Q: The target is guanylate kinase from Bdellovibrionales.

Target sequence: MQKAFFLIVGPSGVGKTSLIKRLLADFPNKIYDTITCTTRSMRPGEQEGQPYYFLTDQRFMELTKESYFAEWAVVHGYKYGTPKEELEKAWKKGFLIIMDIDIQGAQTLMKNYDLVSIFIHPPHIDSLIKRLNQRDDGKAANLEKRMETAIKEIDLAHKCSYEIVNDNLEDAYAQLKKLVEESLNRL

Starting binder: MKKEEAEKMFKQFERQGEIIRDLFEGYEEFKENASTEEEKELADQLYDLLNEANEKAAKELKEWLAEQ

Co-folded model of the target and the binder:
Amino acid sequence: MQKAFFLIVGPSGVGKTSLIKRLLADFPNKIYDTITCTTRSMRPGEQEGQPYYFLTDQRFMELTKESYFAEWAVVHGYKYGTPKEELEKAWKKGFLIIMDIDIQGAQTLMKNYDLVSIFIHPPHIDSLIKRLNQRDDGKAANLEKRMETAIKEIDLAHKCSYEIVNDNLEDAYAQLKKLVEESLNRL
Amino acid sequence: MKKEEAEKMFKQFERQGEIIRDLFEGYEEFKENASTEEEKELADQLYDLLNEANEKAAKELKEWLAEQ
Repeated sequence: MQKAFFLIVGPSGVGKTSLIKRLLADFPNKIYDTITCTTRSMRPGEQEGQPYYFLTDQRFMELTKESYFAEWAVVHGYKYGTPKEELEKAWKKGFLIIMDIDIQGAQTLMKNYDLVSIFIHPPHIDSLIKRLNQRDDGKAANLEKRMETAIKEIDLAHKCSYEIVNDNLEDAYAQLKKLVEESLNRL
Repeated sequence: MKKEEAEKMFKQFERQGEIIRDLFEGYEEFKENASTEEEKELADQLYDLLNEANEKAAKELKEWLAEQ
């Protein structure tokens, strides 16, 4: 069975969630967005399995020691992890898996799985790099940190299979959809 | 590793997580109320520090788990 696996990577707020929602709507029963586990508390309106499996911190760590997660990360003090079972169940049913995941999780999955990774850039990345190089503000420490963050994002983007600039949501989606359709046609 | 030592380390990592969560909650309130350029710059600096603390704690936990 072919294991189709797509990762959508990029900075927060770049439109990853919107792009994935559109893909799920356009390819019902062909694309699966996996359910992850979290140690954060359930919020009003949520339930087990929607949007997460909610675990205690102890249970999460026990499962981690058992190699239960394909990837896991700590985000603002909470743990998030993708069960290997969720991936295998989806592939057994012939789904293409798509994940919106943080940088830590993406690096783990790229190391351990044969997958297609797509980095989504914000529309002003070239302008941002130009501004960082000019350095006229007098706040050298703040600029230095912004440079480090930008360099890490650019380095990760170069390691991805594809890069898409989200300057226009429709254009970015068309590019993403084409890549996904090519993979779906091979299943 | 001894069972008691593992439980002690687990509690330390759990406590680190609690502290980081509390700090991010305070940061979100500060950021939402930031209006001057000085306050916005401080919010950026606070975020960077908290993110570094989160990454360091996560790295230590991952290293500890790998040694178990």

A: All structures and outcomes here are computational predictions about the binding interface, not measurements.

Q: The starting binder has no reliable placement, so its contacts are unknown. Does G17A, in its first helix, improve predicted complementarity with the target?

A: No, predicted binding worsens. Alanine generally favours helices, but the binder remains unplaced, so no contacts explain the drop. The start stays the reference.

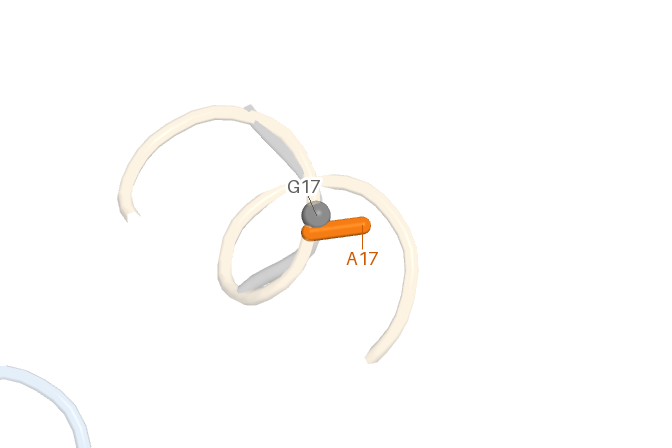
G17A with no target residue nearby; close-ups show old side chains in gray, new ones in orange and target residues in blue. Here and below, any dashes link polar atoms that lie close in one sampled model; the text goes by what most predictions agree on, which may be fewer bonds.

Q: Will A58S, at an equally unplaced position in the second helix, let the binder engage more strongly?

A: No, less strongly, according to the prediction. The added hydroxyl has no identifiable partner, as the pose is still uncertain.

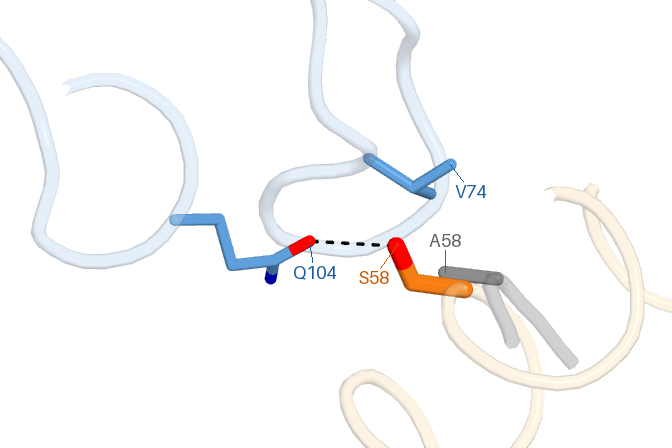
A58S beside target V74 and Q104.

Q: Would you expect R21F/F24T, at first-helix positions without known partners, to help?

A: No, it should hinder engagement. A charge and an aromatic ring are replaced together, and without a dependable pose neither can be blamed.

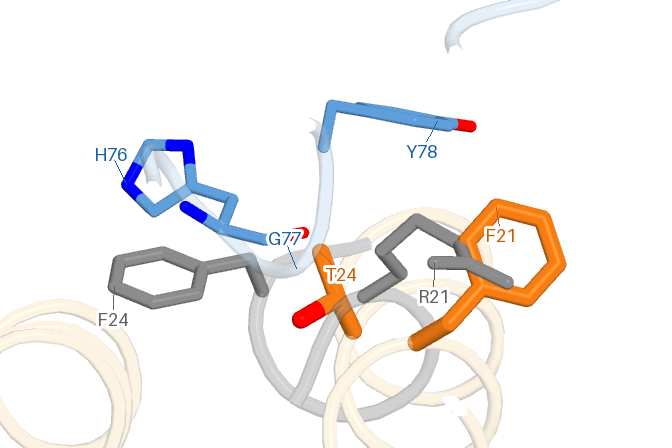
R21F/F24T near target H76, G77 and Y78.

Q: Binder L61, in the second helix, also has no established contacts. How does binding shift, if at all, with L61A?

A: It shifts downward in the prediction. Losing hydrophobic bulk may matter, but the placement is too uncertain to say.

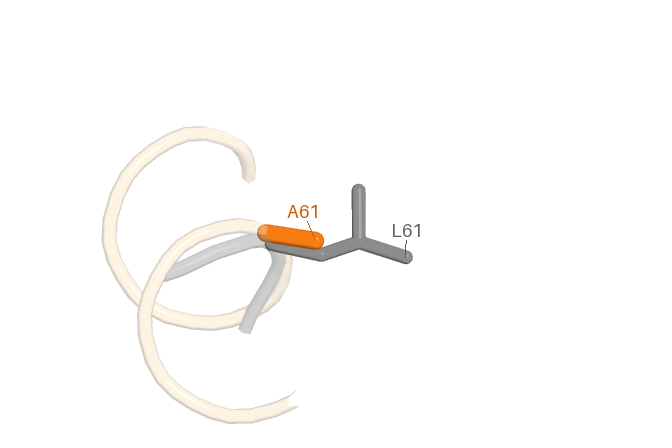
L61A, with no target residue close enough to draw.

Q: Would L49A/L65V, shrinking two second-helix leucines without known partners, likely compromise the hold?

A: Unlikely; the predicted hold tightens, and this becomes the reference. A credible pose emerges, with binder V65 against target W72 and binder A49 making no lasting contact. Valine may suit that broad aromatic ring, though either mutation could be responsible.

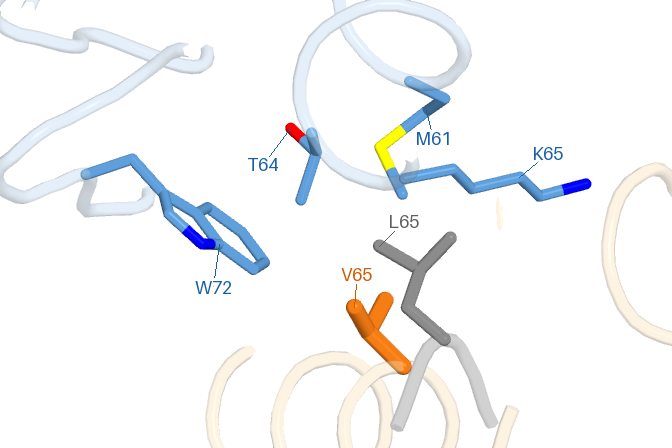
L65V among target M61, T64, K65 and W72.

Q: Binder F10, in the first helix, rests against target Q58 and M61. State whether F10Y is favourable or unfavourable for binding.

A: Favourable, as modelled, so it is kept. Tyrosine retains the contact with target M61 but not Q58. Its hydroxyl may suit the polar surroundings, although no hydrogen bond appears at this step.

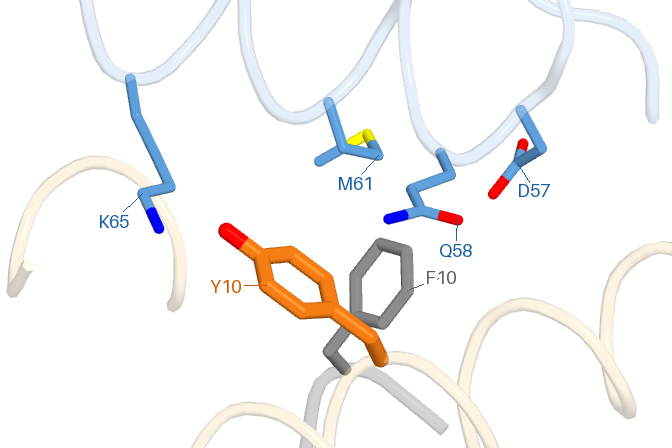
F10Y near target D57, Q58, M61 and K65.

Q: Binder A57, in the second helix, makes no consistent contact. Does A57H improve complementarity?

A: Yes, predicted binding improves, and the reference gains it. Histidine just grazes target V74, perhaps covering nonpolar surface that alanine cannot reach.

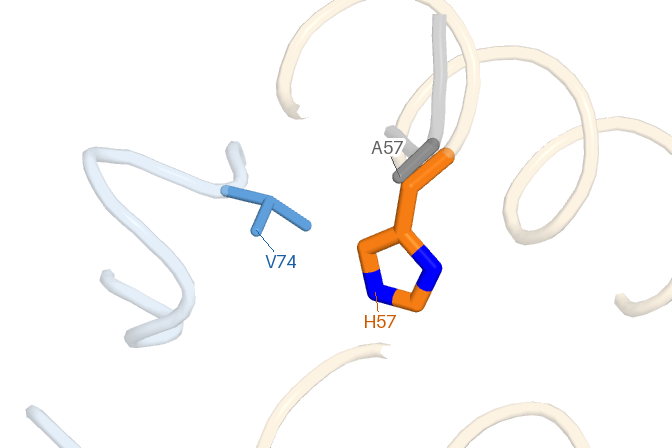
A57H beside target V74.

Q: Binder I20 lies against target H76 and G77, while binder K62 leans on target W72 and hydrogen-bonds to its backbone. Will I20N/K62L strengthen engagement?

A: No, predicted engagement is far weaker, and the pose becomes unreliable. Asparagine makes a nonpolar contact polar, and leucine cannot donate lysine's hydrogen bond. Either could be costly.

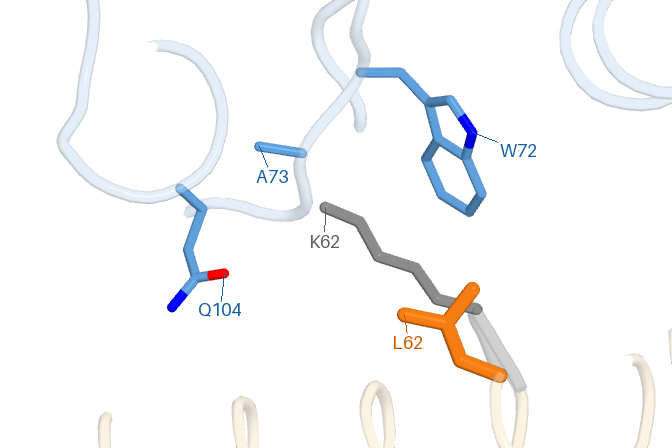
K62L on the earlier design's pose, near target W72, A73 and Q104.

Q: Binder G17 brushes target G77, binder E55 has no regular partner, and binder A58 sits against target V74. Would you expect G17A/E55N/A58S to help?

A: Yes, it should help, and all three are carried forward. Binder S58 keeps the V74 contact and adds a hydrogen bond to its backbone, A17 still brushes target G77, and N55 lightly meets target Q104. Elsewhere, binder Y10 gains a hydrogen bond to target K79, and H57 settles against target V74.

G17A and A58S each fared worse alone in the starting binder, so either the background matters or E55N outweighs them.

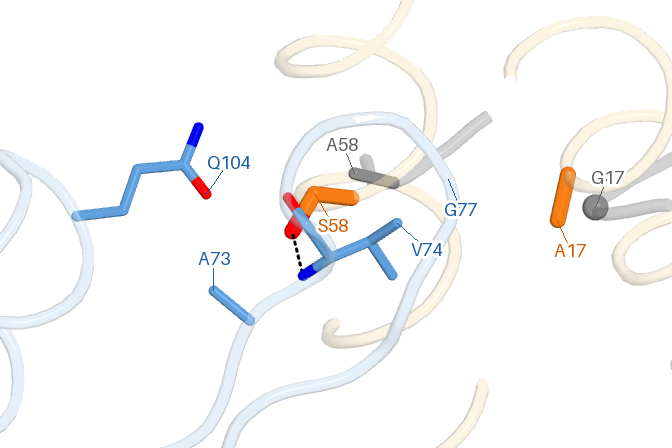
A58S and G17A with target A73, V74, G77 and Q104.

Q: Binder A17 only skims target G77. How does binding shift with A17L?

A: It shifts sharply downward in the prediction. Leucine reaches target V74 and G77, and binder R21 gains a salt bridge with target D57. But binder Y10 loses its hydrogen bond to that aspartate, I20 leaves target H76, and H57 leaves target V74. The extra bulk probably pushes neighbouring contacts apart.

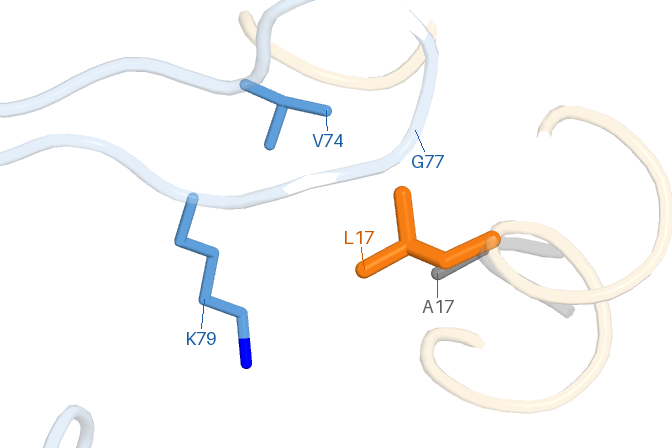
A17L near target V74, G77 and K79.

Q: Binder H57 rests on target V74. Would H57R likely compromise the hold?

A: Yes, the predicted hold weakens, so histidine stays. Arginine finds no stable partner, binder I20 loses target G77, and binder N54 stops nestling against target V74. A compact ring seems to suit the valine better than a long, charged chain.

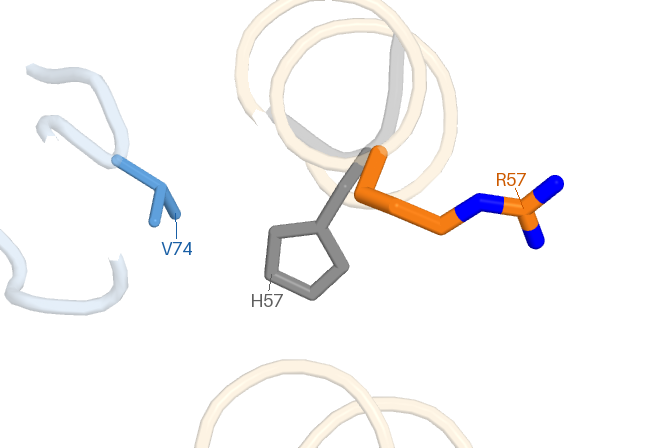
H57R beside target V74.

Q: Binder L23, in the first helix, has no persistent target contact. Is L23G favourable or unfavourable?

A: Neither; it looks neutral in the prediction, and the reference is unchanged. Glycine makes no contact either, suggesting this position lies outside the interface.

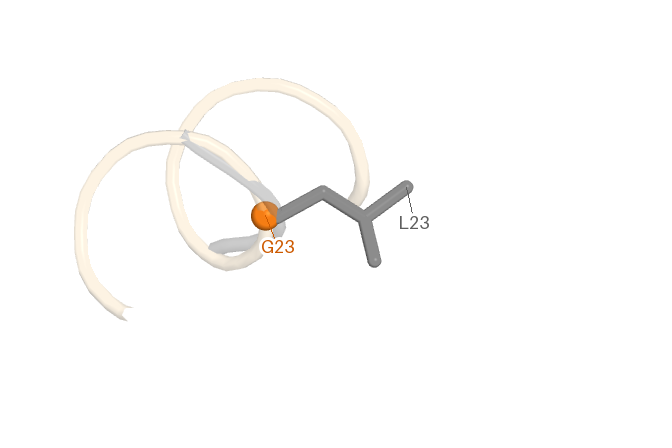
L23G, with no target residue within drawing range.

Q: Binder E14 sits near the like-charged target D57, and binder I20 covers target H76 and G77. Does E14N/I20R improve complementarity?

A: No, predicted binding worsens greatly. Binder N14 has no steady partner, R20 forms a salt bridge with target E163, and the pose moves. Binder Y47 loses target H76, E52 loses its salt bridge with target K145, and N54 comes off target V74. Arginine may draw the binder out of position, though its effect is not isolated.

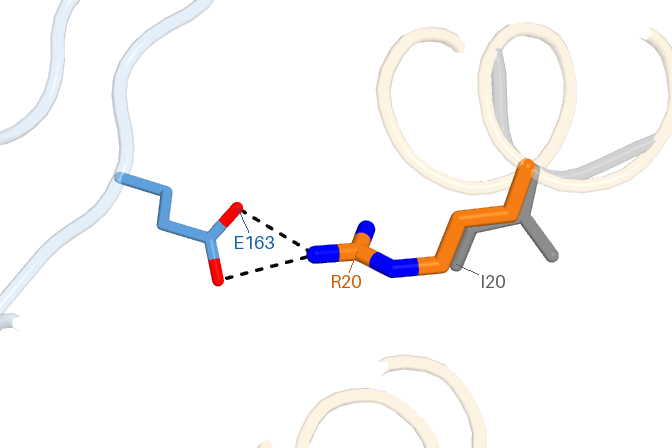
I20R and target E163, with the old binder laid onto the new pose.

Q: Binder Y10 touches target M61 and hydrogen-bonds to target D57 and K79. Will Y10F let the binder engage more strongly?

A: No, less strongly, as computed. Phenylalanine keeps the methionine contact but lacks the hydroxyl for those bonds. That likely explains the loss and agrees with the earlier preference for tyrosine.

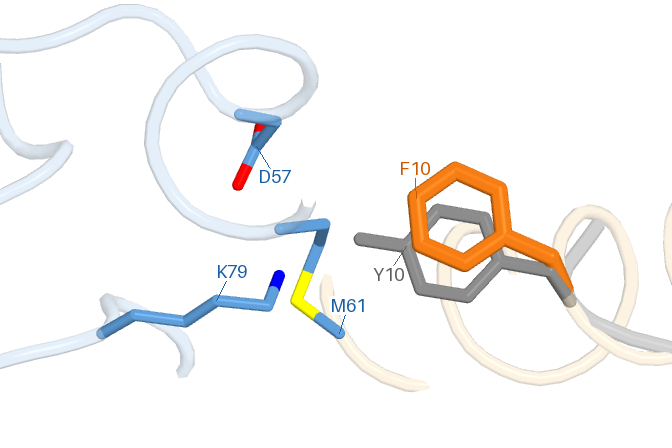
Y10F with target D57, M61 and K79.

Q: Binder A17 grazes target G77. Binder N54 lies against target V74 and V75 and hydrogen-bonds to the backbone of V74, H76 and G77. Binder K62 contacts target W72 and hydrogen-bonds to Q104. Would you expect A17G/N54Q/K62A to help?

A: No, it should hinder engagement severely. Binder G17 still grazes target G77. Binder Q54 touches target V75 and H76 but keeps only the H76 backbone bond, while A62 retains target W72 without bonding to Q104. Binder Y10 also loses target K79, and I20 loses target H76 and G77. Glutamine may be too long for asparagine's network, but the three mutations cannot be separated.

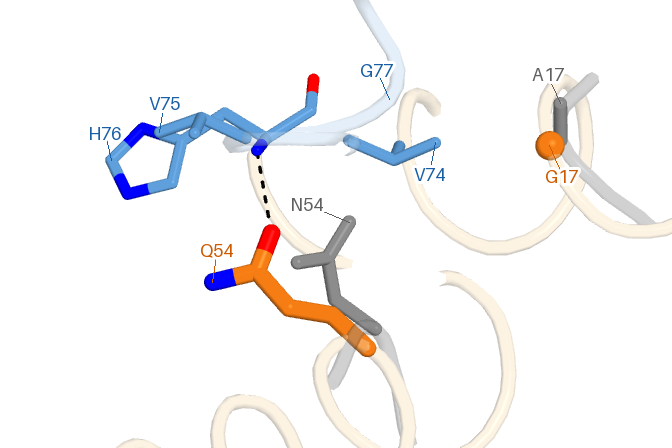
N54Q and A17G around target V74, V75, H76 and G77.

Q: Which design comes out best?

A: The one carrying F10Y/G17A/L49A/E55N/A57H/A58S/L65V. Its predicted binding is far better than the start's, with a confidently modelled interface.

Final binder: MKKEEAEKMYKQFERQAEIIRDLFEGYEEFKENASTEEEKELADQLYDALNEANNKHSKELKEWVAEQ

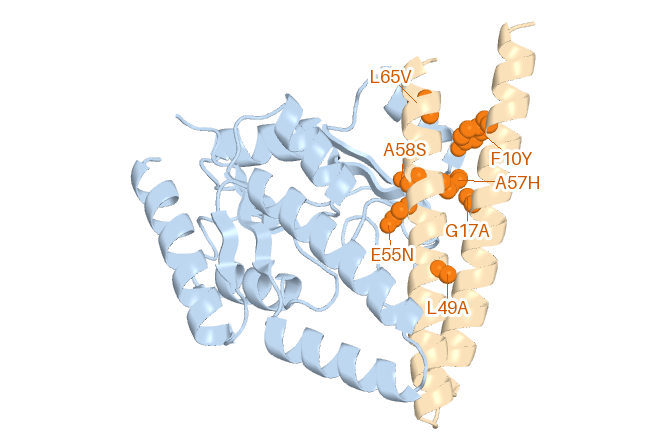
The final complex, with the target pale blue, the binder pale orange and side chains differing from the start as orange spheres.

Q: What does this target want from a binder?

A: The predictions favour a close fit along target W72 to K79. Short polar side chains, binder N54 and S58, bond to its backbone, as does the longer R21 at target G77. Binder I20, F24 and Y47 supply nonpolar or aromatic surfaces around target H76, and the H57 ring covers target V74.

Binder L61, K62 and V65 offer hydrocarbon to target W72, with the lysine also bonding to target Q104. Binder position 10 prefers tyrosine, whose ring meets target M61 while its hydroxyl reaches D57 and K79. Acidic binder E52 pairs with target K145.

The predictions discourage bulk at binder position 17, arginine at 57 and removing the hydroxyl at 10. Less certainly, since these came in combinations, they discourage polar replacements at 20, a longer side chain at 54 and losing lysine at 62. A new contact seems a poor trade when it displaces established ones.